Designing a nanobody against ExsA

The target is exoenzyme S synthesis regulatory protein ExsA, from Methylobrevis pamukkalensis.

Target sequence: MDRLLEFVEAHLEDDLSVEDLAKALDLSRFHFSRIFRTTTSQSPYQFLLERRIRRSTDLLRSSTLSIAEIATKCGFRSVPQFEEAFRRGIGVRPIRYRADLE

Starting nanobody, numbered sequentially along the chain: QVQLQESGGGLVQAGGSLRVSCAASGRHVSRYSIAWFRQAPGKEREFLAAMNEFDTTLYGDSVRGRFTISRDYAKNSVDLQLDGLRPEDTAVYYCAAKSGLFLTSDSSEYAYWGQGTQVTVSS

Computed backbone of the complex, before any changes:
């Protein structure tokens, strides 16, 4: 179990899909997602999204990178997508989150 | 792996207020989202409010404006302040936990549950 999670986590930072991760483990997307949910209580998609959001909070705190640069470095395909996911998880927009750290 | 303990229930007169508290302990408990639900006899479990580790909140429609979820850092608990109580608020109040940041009113997404605390509102 821990080795499956470590494998997935090591590849969540890459520009790989959930389907790509499943193929790397020689599993169908359906079987991978089911096993992953049983192990973690989350879908692979939600787990990936959460990990990317958490990394973005670290970058917002520790750097002067723009919102667009952070979205890219965290694996988001667009700034609007990043901002919506960030708002859902953190409760405010990324720019507001950074301002509130001050 | 997460253990939840509710407290603060009791008997209160209509129009009154009560605070219920949820203490959570266990491995990586700080990363869990905490929600409050209630269930009256013969009714389905009803979502009240939830809070994640970043203090993002979600409120159920029926209690918006009357109940407030908050974190009490001194007690290390997630509390639900119950204001303007009515007899129809009489129920067992449960806290529940799920992993992850994303809040939901869907009780099936919450893996851990407390034993509940009774709130009774007299007319």
């Amino acid at each position: 179990m821990d080795r499956l999670l470590e494998f997935v986590e090591a590849h969540l930072e890459d520009d790989l899909s959930v389907e790509d991760l499943a193929k790397a483990l020689d599993l169908s997307r359906f079987h991978f997602s089911r096993i992953f949910r049983t192990t973690t209580s989350q879908s692979p998609y939600q787990f990936l999204l959460e990990r990317r959001i958490r990394r973005s909070t670290d970058l917002l705190r520790s750097s002067t990178l723009s919102i667009a640069e952070i979205a890219t470095k965290c694996g988001f395909r667009s700034v609007p997508q990043f901002e919506e996911a960030f708002r859902r998880g953190i409760g405010v927009r990324p720019i507001r989150y950074r301002a509130d750290l001050e | 792996q997460v253990q939840l303990q509710e407290s603060g229930g009791g008997l209160v007169q209509a129009g009154g207020s009560l605070r219920v508290s949820c203490a959570a302990s266990g491995r990586h408990v700080s990363r869990y989202s905490i929600a409050w639900f209630r269930q009256a006899p013969g009714k389905e479990r009803e979502f009240l409010a939830a809070m994640n580790e970043f203090d993002t909140t979600l409120y159920g429609d029926s209690v918006r404006g009357r109940f407030t979820i908050s974190r009490d850092y001194a007690k290390n608990s997630v509390d639900l302040q119950l204001d303007g109580l009515r007899p129809e608020d009489t129920a067992v109040y449960y806290c529940a936990a799920k992993s992850g940041l994303f809040l939901t009113s869907d009780s099936s997404e919450y893996a851990y549950w407390g034993q509940g605390t009774q709130v009774t509102v007299s007319s």

All structures and binding outcomes here are computed predictions, not measurements.

1. True or false: relative to the starting design, the first parent, Arg31Asn + Leu101Trp is predicted to favor binding. Prediction: false; it disfavors binding. In the parent, CDR1 Arg31 lies near the like-charged target Arg51 and Arg54, and CDR3 Leu101 rests against target Glu50, Arg54 and Gly89. Tryptophan may be too bulky there, but this candidate has no reliable pose to confirm it. The parent stays.

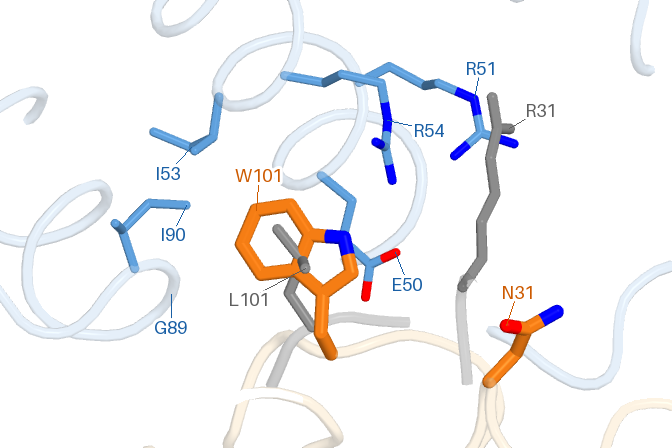
Leu101Trp and Arg31Asn near target Glu50, Arg51 and Arg54, with old side chains gray, new ones orange and target residues blue. These views use one predicted model apiece and draw its polar contacts as dashes; the text counts only contacts that most of the models share.

2. State whether Phe54Tyr + Ser99Ile looks favorable or unfavorable for binding. Prediction: favorable. In CDR2, Tyr54 keeps phenylalanine's contact with target Ile90, adds packing against target Arg54 and Thr57, and hydrogen-bonds to that threonine. In CDR3, Ile99 settles against target Gln42, which serine only grazed. The added packing plausibly outweighs losses elsewhere, including binder Glu109's salt bridge to target Arg37. This candidate becomes the parent.

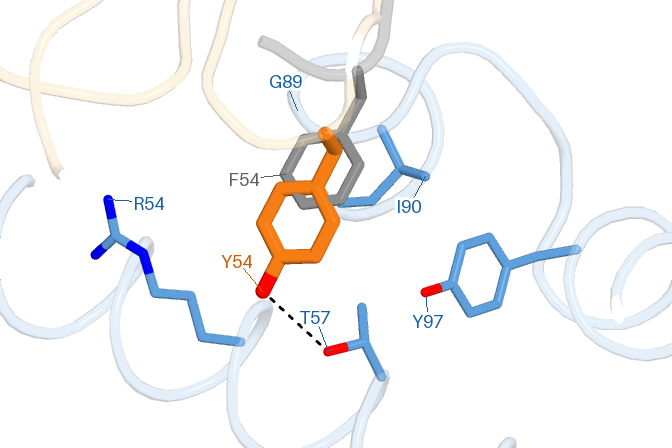
Phe54Tyr beside target Arg54, Thr57 and Ile90.

3. Categorize the expected effect of Arg27Met + Tyr54Glu: affinity-enhancing, affinity-reducing or affinity-neutral. Prediction: strongly affinity-reducing. Binder Arg27 only brushes target Glu9, whereas Tyr54 lies against target Arg54, Thr57 and Ile90. Replacing that ring with a charged group is the likelier cause, although no dependable complex emerges to show it. Both changes are dropped.

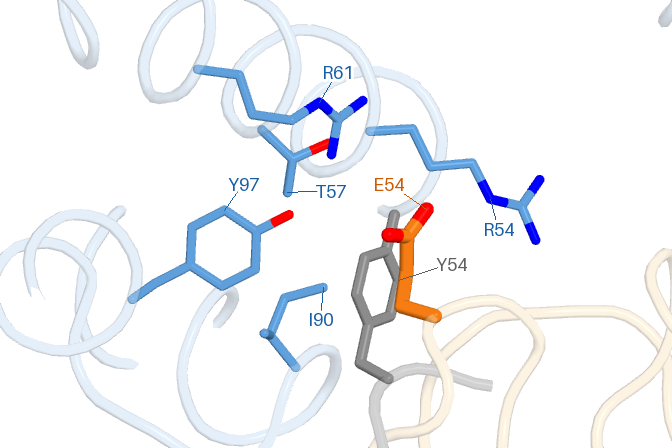
Tyr54Glu with target Arg54, Thr57 and Ile90.

4. Does Arg31Lys + Gly100Thr leave the modelled target bound more firmly than the parent does? Prediction: no, less firmly. Arg31 forms a salt bridge with target Glu9 in this parent; Lys31 instead hydrogen-bonds through its backbone to target Arg54, bringing like charges close. Thr100 presses on target Gln42 and Glu50, which glycine scarcely reached. That gain apparently cannot offset the lost bridge and the packing lost against target Arg54 and Ile53. The parent stays.

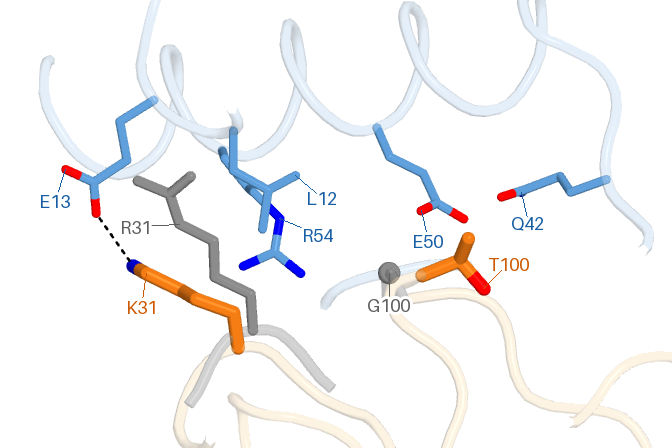
Arg31Lys and Gly100Thr near target Gln42, Glu50 and Arg54, with the old binder laid onto the new pose.

5. True or false: Thr56Val + Leu101Phe + Phe102Ile + Ser107Glu strengthens predicted binding. Prediction: true, binding improves. In CDR2, Val56 gives up threonine's hydrogen bond to the target Ile90 backbone and nestles against Ile90 and Gly91. Phe101 keeps leucine's contacts with target Glu50, Ile53, Arg54 and Gly89. Ile102 covers less than phenylalanine did, retaining target Leu49, Glu50 and Ile53 and adding a hydrogen bond from its backbone to Glu50. Position 107 has no lasting contact either way.

The pose shifts: binder Lys98 and the Ile99 backbone gain hydrogen bonds to target Gln46 and Gln42 respectively, while binder Glu53 loses its salt bridge to target Arg54. A better-seated CDR3 may explain the improvement, though no single change can be credited. All four carry forward.

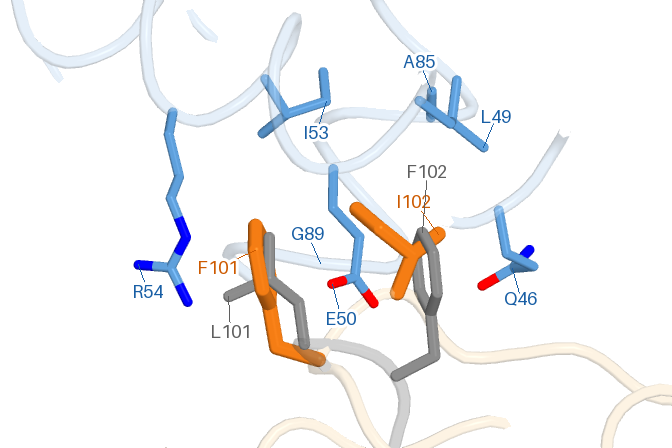
Phe102Ile and Leu101Phe against target Leu49, Glu50, Ile53 and Arg54.

6. What is the expected affinity change for Lys98Ile + Phe101Tyr + Leu103Tyr + Ser108Glu? Prediction: a large decrease. Isoleucine cannot reproduce Lys98's hydrogen bond to target Gln46 or its salt bridge to Glu50, and Tyr101 brings a hydroxyl to a partly hydrophobic site. Leu103 and Ser108 use their backbones to bond to target Arg88 and Arg37 respectively, so their replacements are harder to judge. Without a trustworthy pose, the cause remains open. The parent stays.

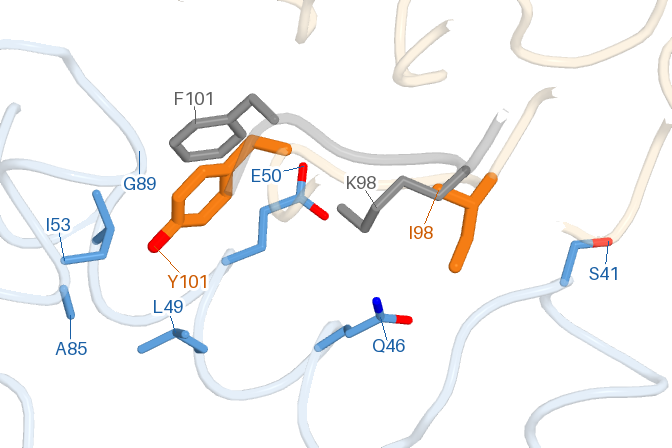
Phe101Tyr and Lys98Ile near target Gln46, Glu50 and Ile53.

7. True or false: relative to the parent, Val56Thr + Ile102Phe is predicted to favor binding. Prediction: false; it disfavors binding. Both changes restore starting residues. Thr56 trades valine's packing for a hydrogen bond to the target Ile90 backbone. Phe102 spreads onto target Gln46, Arg88 and Gly89 but leaves Ile53. The pose moves, and binder Lys98 and Ile99 lose their hydrogen bonds, suggesting that Val56, Ile102 or both help seat the loop. The parent stays.

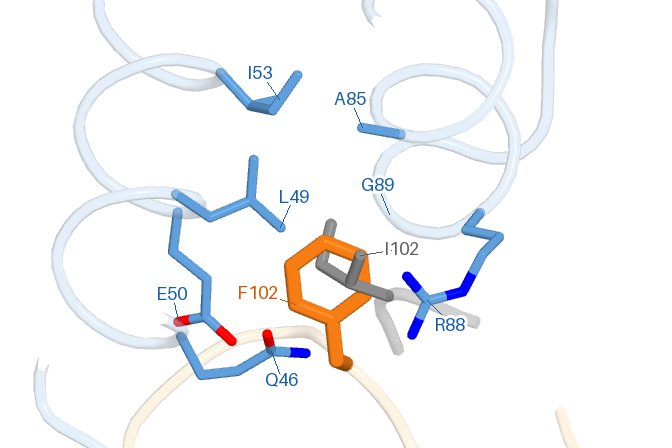
Ile102Phe among target Leu49, Ile53, Arg88 and Gly89.

8. State whether Gly100Ser + Ile102Val looks favorable or unfavorable for binding. Prediction: strongly unfavorable. Ser100 adds hydrogen bonds to target Gln42 and Glu50. However, Val102, one carbon smaller than isoleucine, loses the packing against target Leu49, Glu50 and Ile53. The pose shifts, and the hydrogen bonds from binder Lys98 and Ile99 disappear. The new polar contacts probably cannot compensate for an underfilled hydrophobic patch. Neither change is kept.

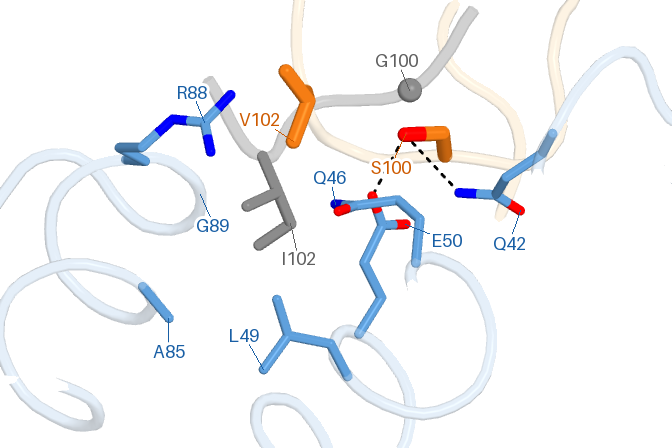
Ile102Val and Gly100Ser near target Gln42, Leu49 and Glu50.

9. Categorize the expected effect of Phe101Leu + Ile102Tyr + Glu109Tyr + Ala111Ser: affinity-enhancing, affinity-reducing or affinity-neutral. Prediction: affinity-reducing. In a shifted pose, Leu101 and Tyr102 both lose target Ile53, with the tyrosine reaching toward Arg88 and Gly89 and hydrogen-bonding to the Ala85 backbone. Tyr109 exchanges glutamate's contacts with target Ser43 and Gln46 for packing and a hydrogen bond at Arg37. Position 111 stays clear of the target. Uncovering Ile53 is one plausible cost. The parent stays.

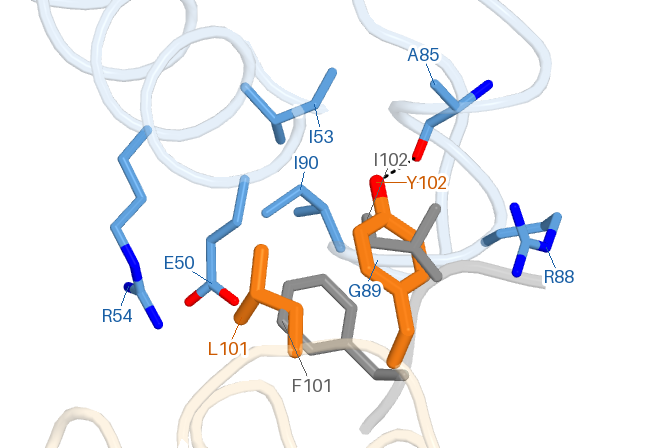
Ile102Tyr and Phe101Leu near target Ile53, Ala85, Arg88 and Gly89.

10. Does Asn52Tyr + Lys98Asp leave the modelled target bound more firmly than the parent does? Prediction: no, far less firmly. Asn52 in CDR2 hydrogen-bonds to the target Gly89 backbone, a close approach that tyrosine may be too large for. Asp98 puts a negative charge where lysine paired with target Glu50, inviting repulsion. Either could be responsible, and the candidate finds no convincing placement. The parent stays.

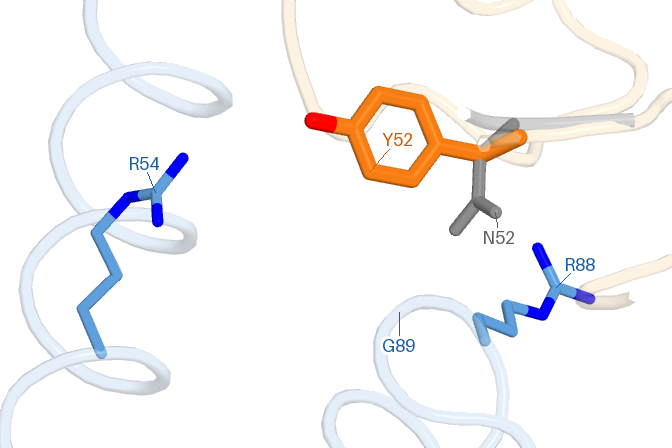
Asn52Tyr near target Arg88 and Gly89, with the variant laid onto the parent's pose.

11. True or false: Lys98Gln + Gly100Asn strengthens predicted binding. Prediction: true, binding improves. Gln98 keeps the hydrogen bond to target Gln46 while giving up the Glu50 salt bridge. Where glycine made only glancing contact, Asn100 hydrogen-bonds to target Gln42 and the Gln46 backbone and lies against Gln46 and Glu50. Binder Phe101 also reaches target Ile90, and the Ile102 backbone bonds to target Gln46. Amides both donate and accept hydrogen bonds, which likely suits this glutamine-rich surface. This candidate becomes the parent.

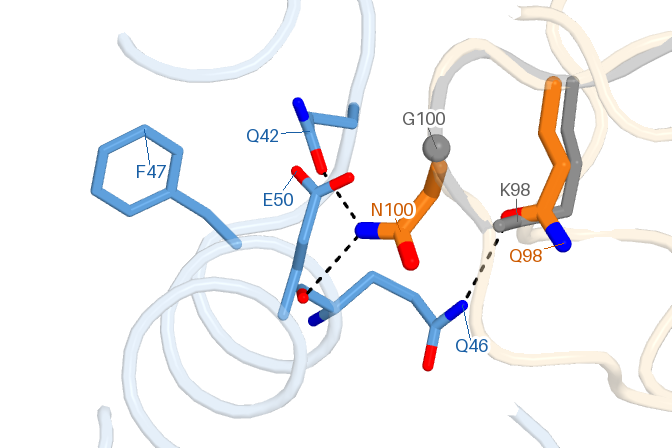
Gly100Asn and Lys98Gln beside target Gln42, Gln46 and Glu50.

12. What is the expected affinity change for Leu103Gly + Glu109Arg? Prediction: a large decrease. The parent's Leu103 makes a backbone-to-backbone hydrogen bond with target Arg88; glycine could still form it but may loosen the loop. Glu109 hydrogen-bonds to target Ser43 and rests on Gln46, and arginine reverses its charge near target Arg37. The candidate's pose is too uncertain to check either explanation. The parent stays.

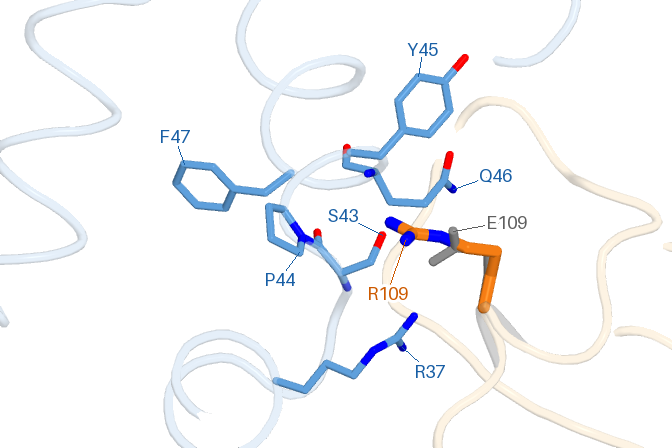
Glu109Arg near target Arg37, Ser43 and Gln46, with the variant laid onto the parent's pose.

13. True or false: relative to the parent, Phe101Ala + Tyr112Gln is predicted to favor binding. Prediction: false; it disfavors binding. Phe101 spans target Glu50, Ile53, Arg54, Gly89 and Ile90, of which alanine retains only Ile90. At the end of CDR3, Gln112 loses tyrosine's hydrogen bond to target Ser41. The nanobody adopts a different pose, consistent with these rings helping to position it. Both changes are dropped.

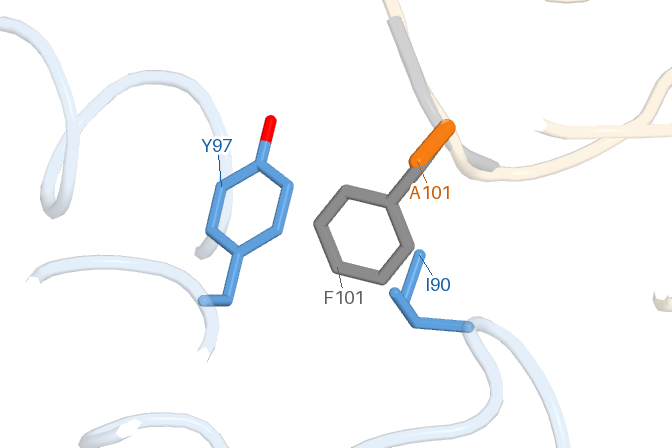
Phe101Ala near target Ile90 and Tyr97, with the old binder laid onto the new pose.

14. State whether Arg31Met + Asn52Asp + Asn100Phe + Ile102Arg looks favorable or unfavorable for binding. Prediction: strongly unfavorable. Arg31 has no persistent contact in this parent, but the other three do. Asp52 lacks the amide that can donate a hydrogen bond to target Gly89, Phe100 cannot make asparagine's side-chain hydrogen bonds, and Arg102 brings charge to target Leu49 and Ile53. No credible complex emerges to separate these possible costs. The parent stays.

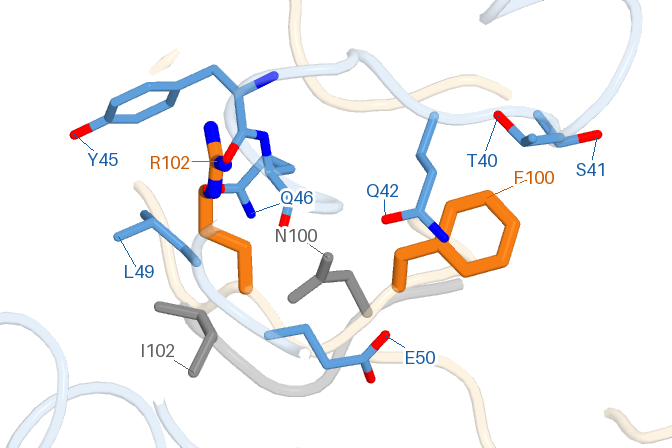
Ile102Arg and Asn100Phe near target Gln42, Gln46, Leu49 and Glu50, with the variant laid onto the parent's pose.

15. Categorize the expected effect of Asn52Tyr + Glu109His: affinity-enhancing, affinity-reducing or affinity-neutral. Prediction: strongly affinity-reducing. The changes put Asn52's bond to target Gly89 and Glu109's contacts with target Ser43 and Gln46 at risk. As with each earlier replacement of Asn52, the pose is unresolved. That pattern points to the asparagine, although it is never changed alone. The parent stays.

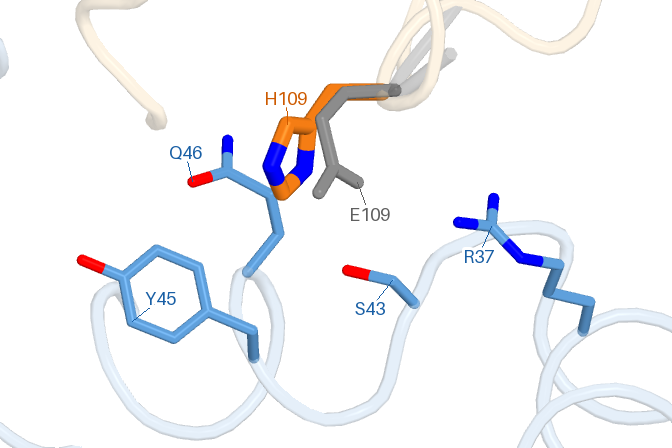
Glu109His near target Ser43 and Gln46, with the variant laid onto the parent's pose.

16. Does Val56Thr + Ile99Ser + Asn100Gly + Ile102Phe leave the modelled target bound more firmly than the parent does? Prediction: no, far less firmly. All four restore starting residues. Thr56 hydrogen-bonds to the backbone of target residues 89 to 91, and Ser99 swaps contacts with target Ser41 and Gln42 for a bond to the Thr40 backbone. Gly100 loses asparagine's hydrogen bonds, and Phe102 again leaves target Ile53. Binder Gln98 and Leu103 also lose their hydrogen bonds, so the gains in CDR2 seem insufficient to offset a looser CDR3. The parent stays.

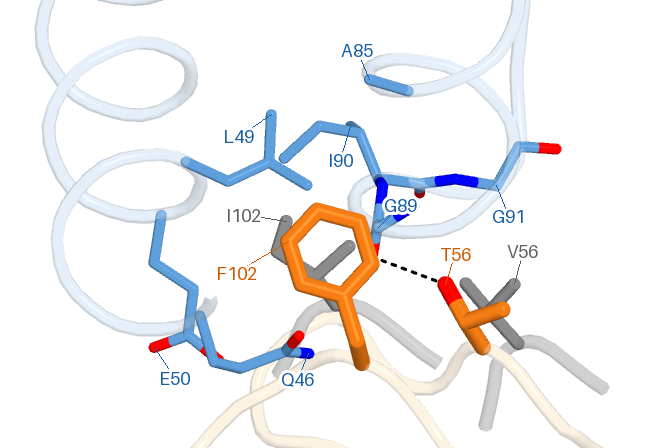
Ile102Phe and Val56Thr near target Leu49, Glu50, Gly89, Ile90 and Gly91.

The best design is candidate 11, predicted to bind far better than the start, with a confidently modelled interface. It carries Phe54Tyr + Thr56Val + Lys98Gln + Ser99Ile + Gly100Asn + Leu101Phe + Phe102Ile + Ser107Glu.

Final sequence: QVQLQESGGGLVQAGGSLRVSCAASGRHVSRYSIAWFRQAPGKEREFLAAMNEYDVTLYGDSVRGRFTISRDYAKNSVDLQLDGLRPEDTAVYYCAAQINFILTSDESEYAYWGQGTQVTVSS

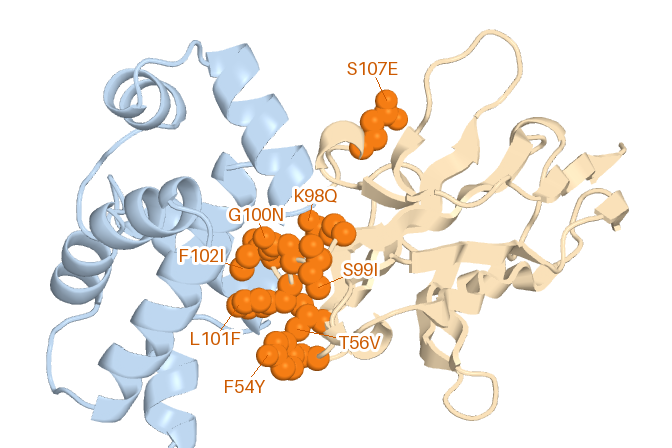
The final complex, with the target pale blue, the binder pale orange and side chains that differ from the start as orange spheres.

What does this target want from a binder? The predictions favor a CDR3 that joins hydrophobic packing to neutral hydrogen bonding, though the evidence comes from combined changes. Phe101 and the medium-sized, branched Ile102 cover the helical surface around target Leu49, Glu50, Ile53 and Arg54. The amides of Gln98 and Asn100 engage target Gln42 and Gln46, while Ile99 lies against target Ser41. Around these, the Leu103 and Ser108 backbones bond to target Arg88 and Arg37, and Glu109 and Tyr112 bond to target Ser43 and Ser41, respectively.

In CDR2, the predictions favor a small amide at 52 for the target Gly89 backbone and valine at 56 against target Ile90 and Gly91. Tyr54 and Glu107 are retained but make no steady contact in the final complex.

The predictions disfavor candidates that replace Asn52, put an acid at 54 or 98, use alanine or tryptophan at 101, or put a basic residue at 109. Once Phe101 is in place, they also disfavor those with a smaller, aromatic or charged residue at 102. Above all, they weigh against new hydrogen bonds that come at the cost of packing on target Ile53.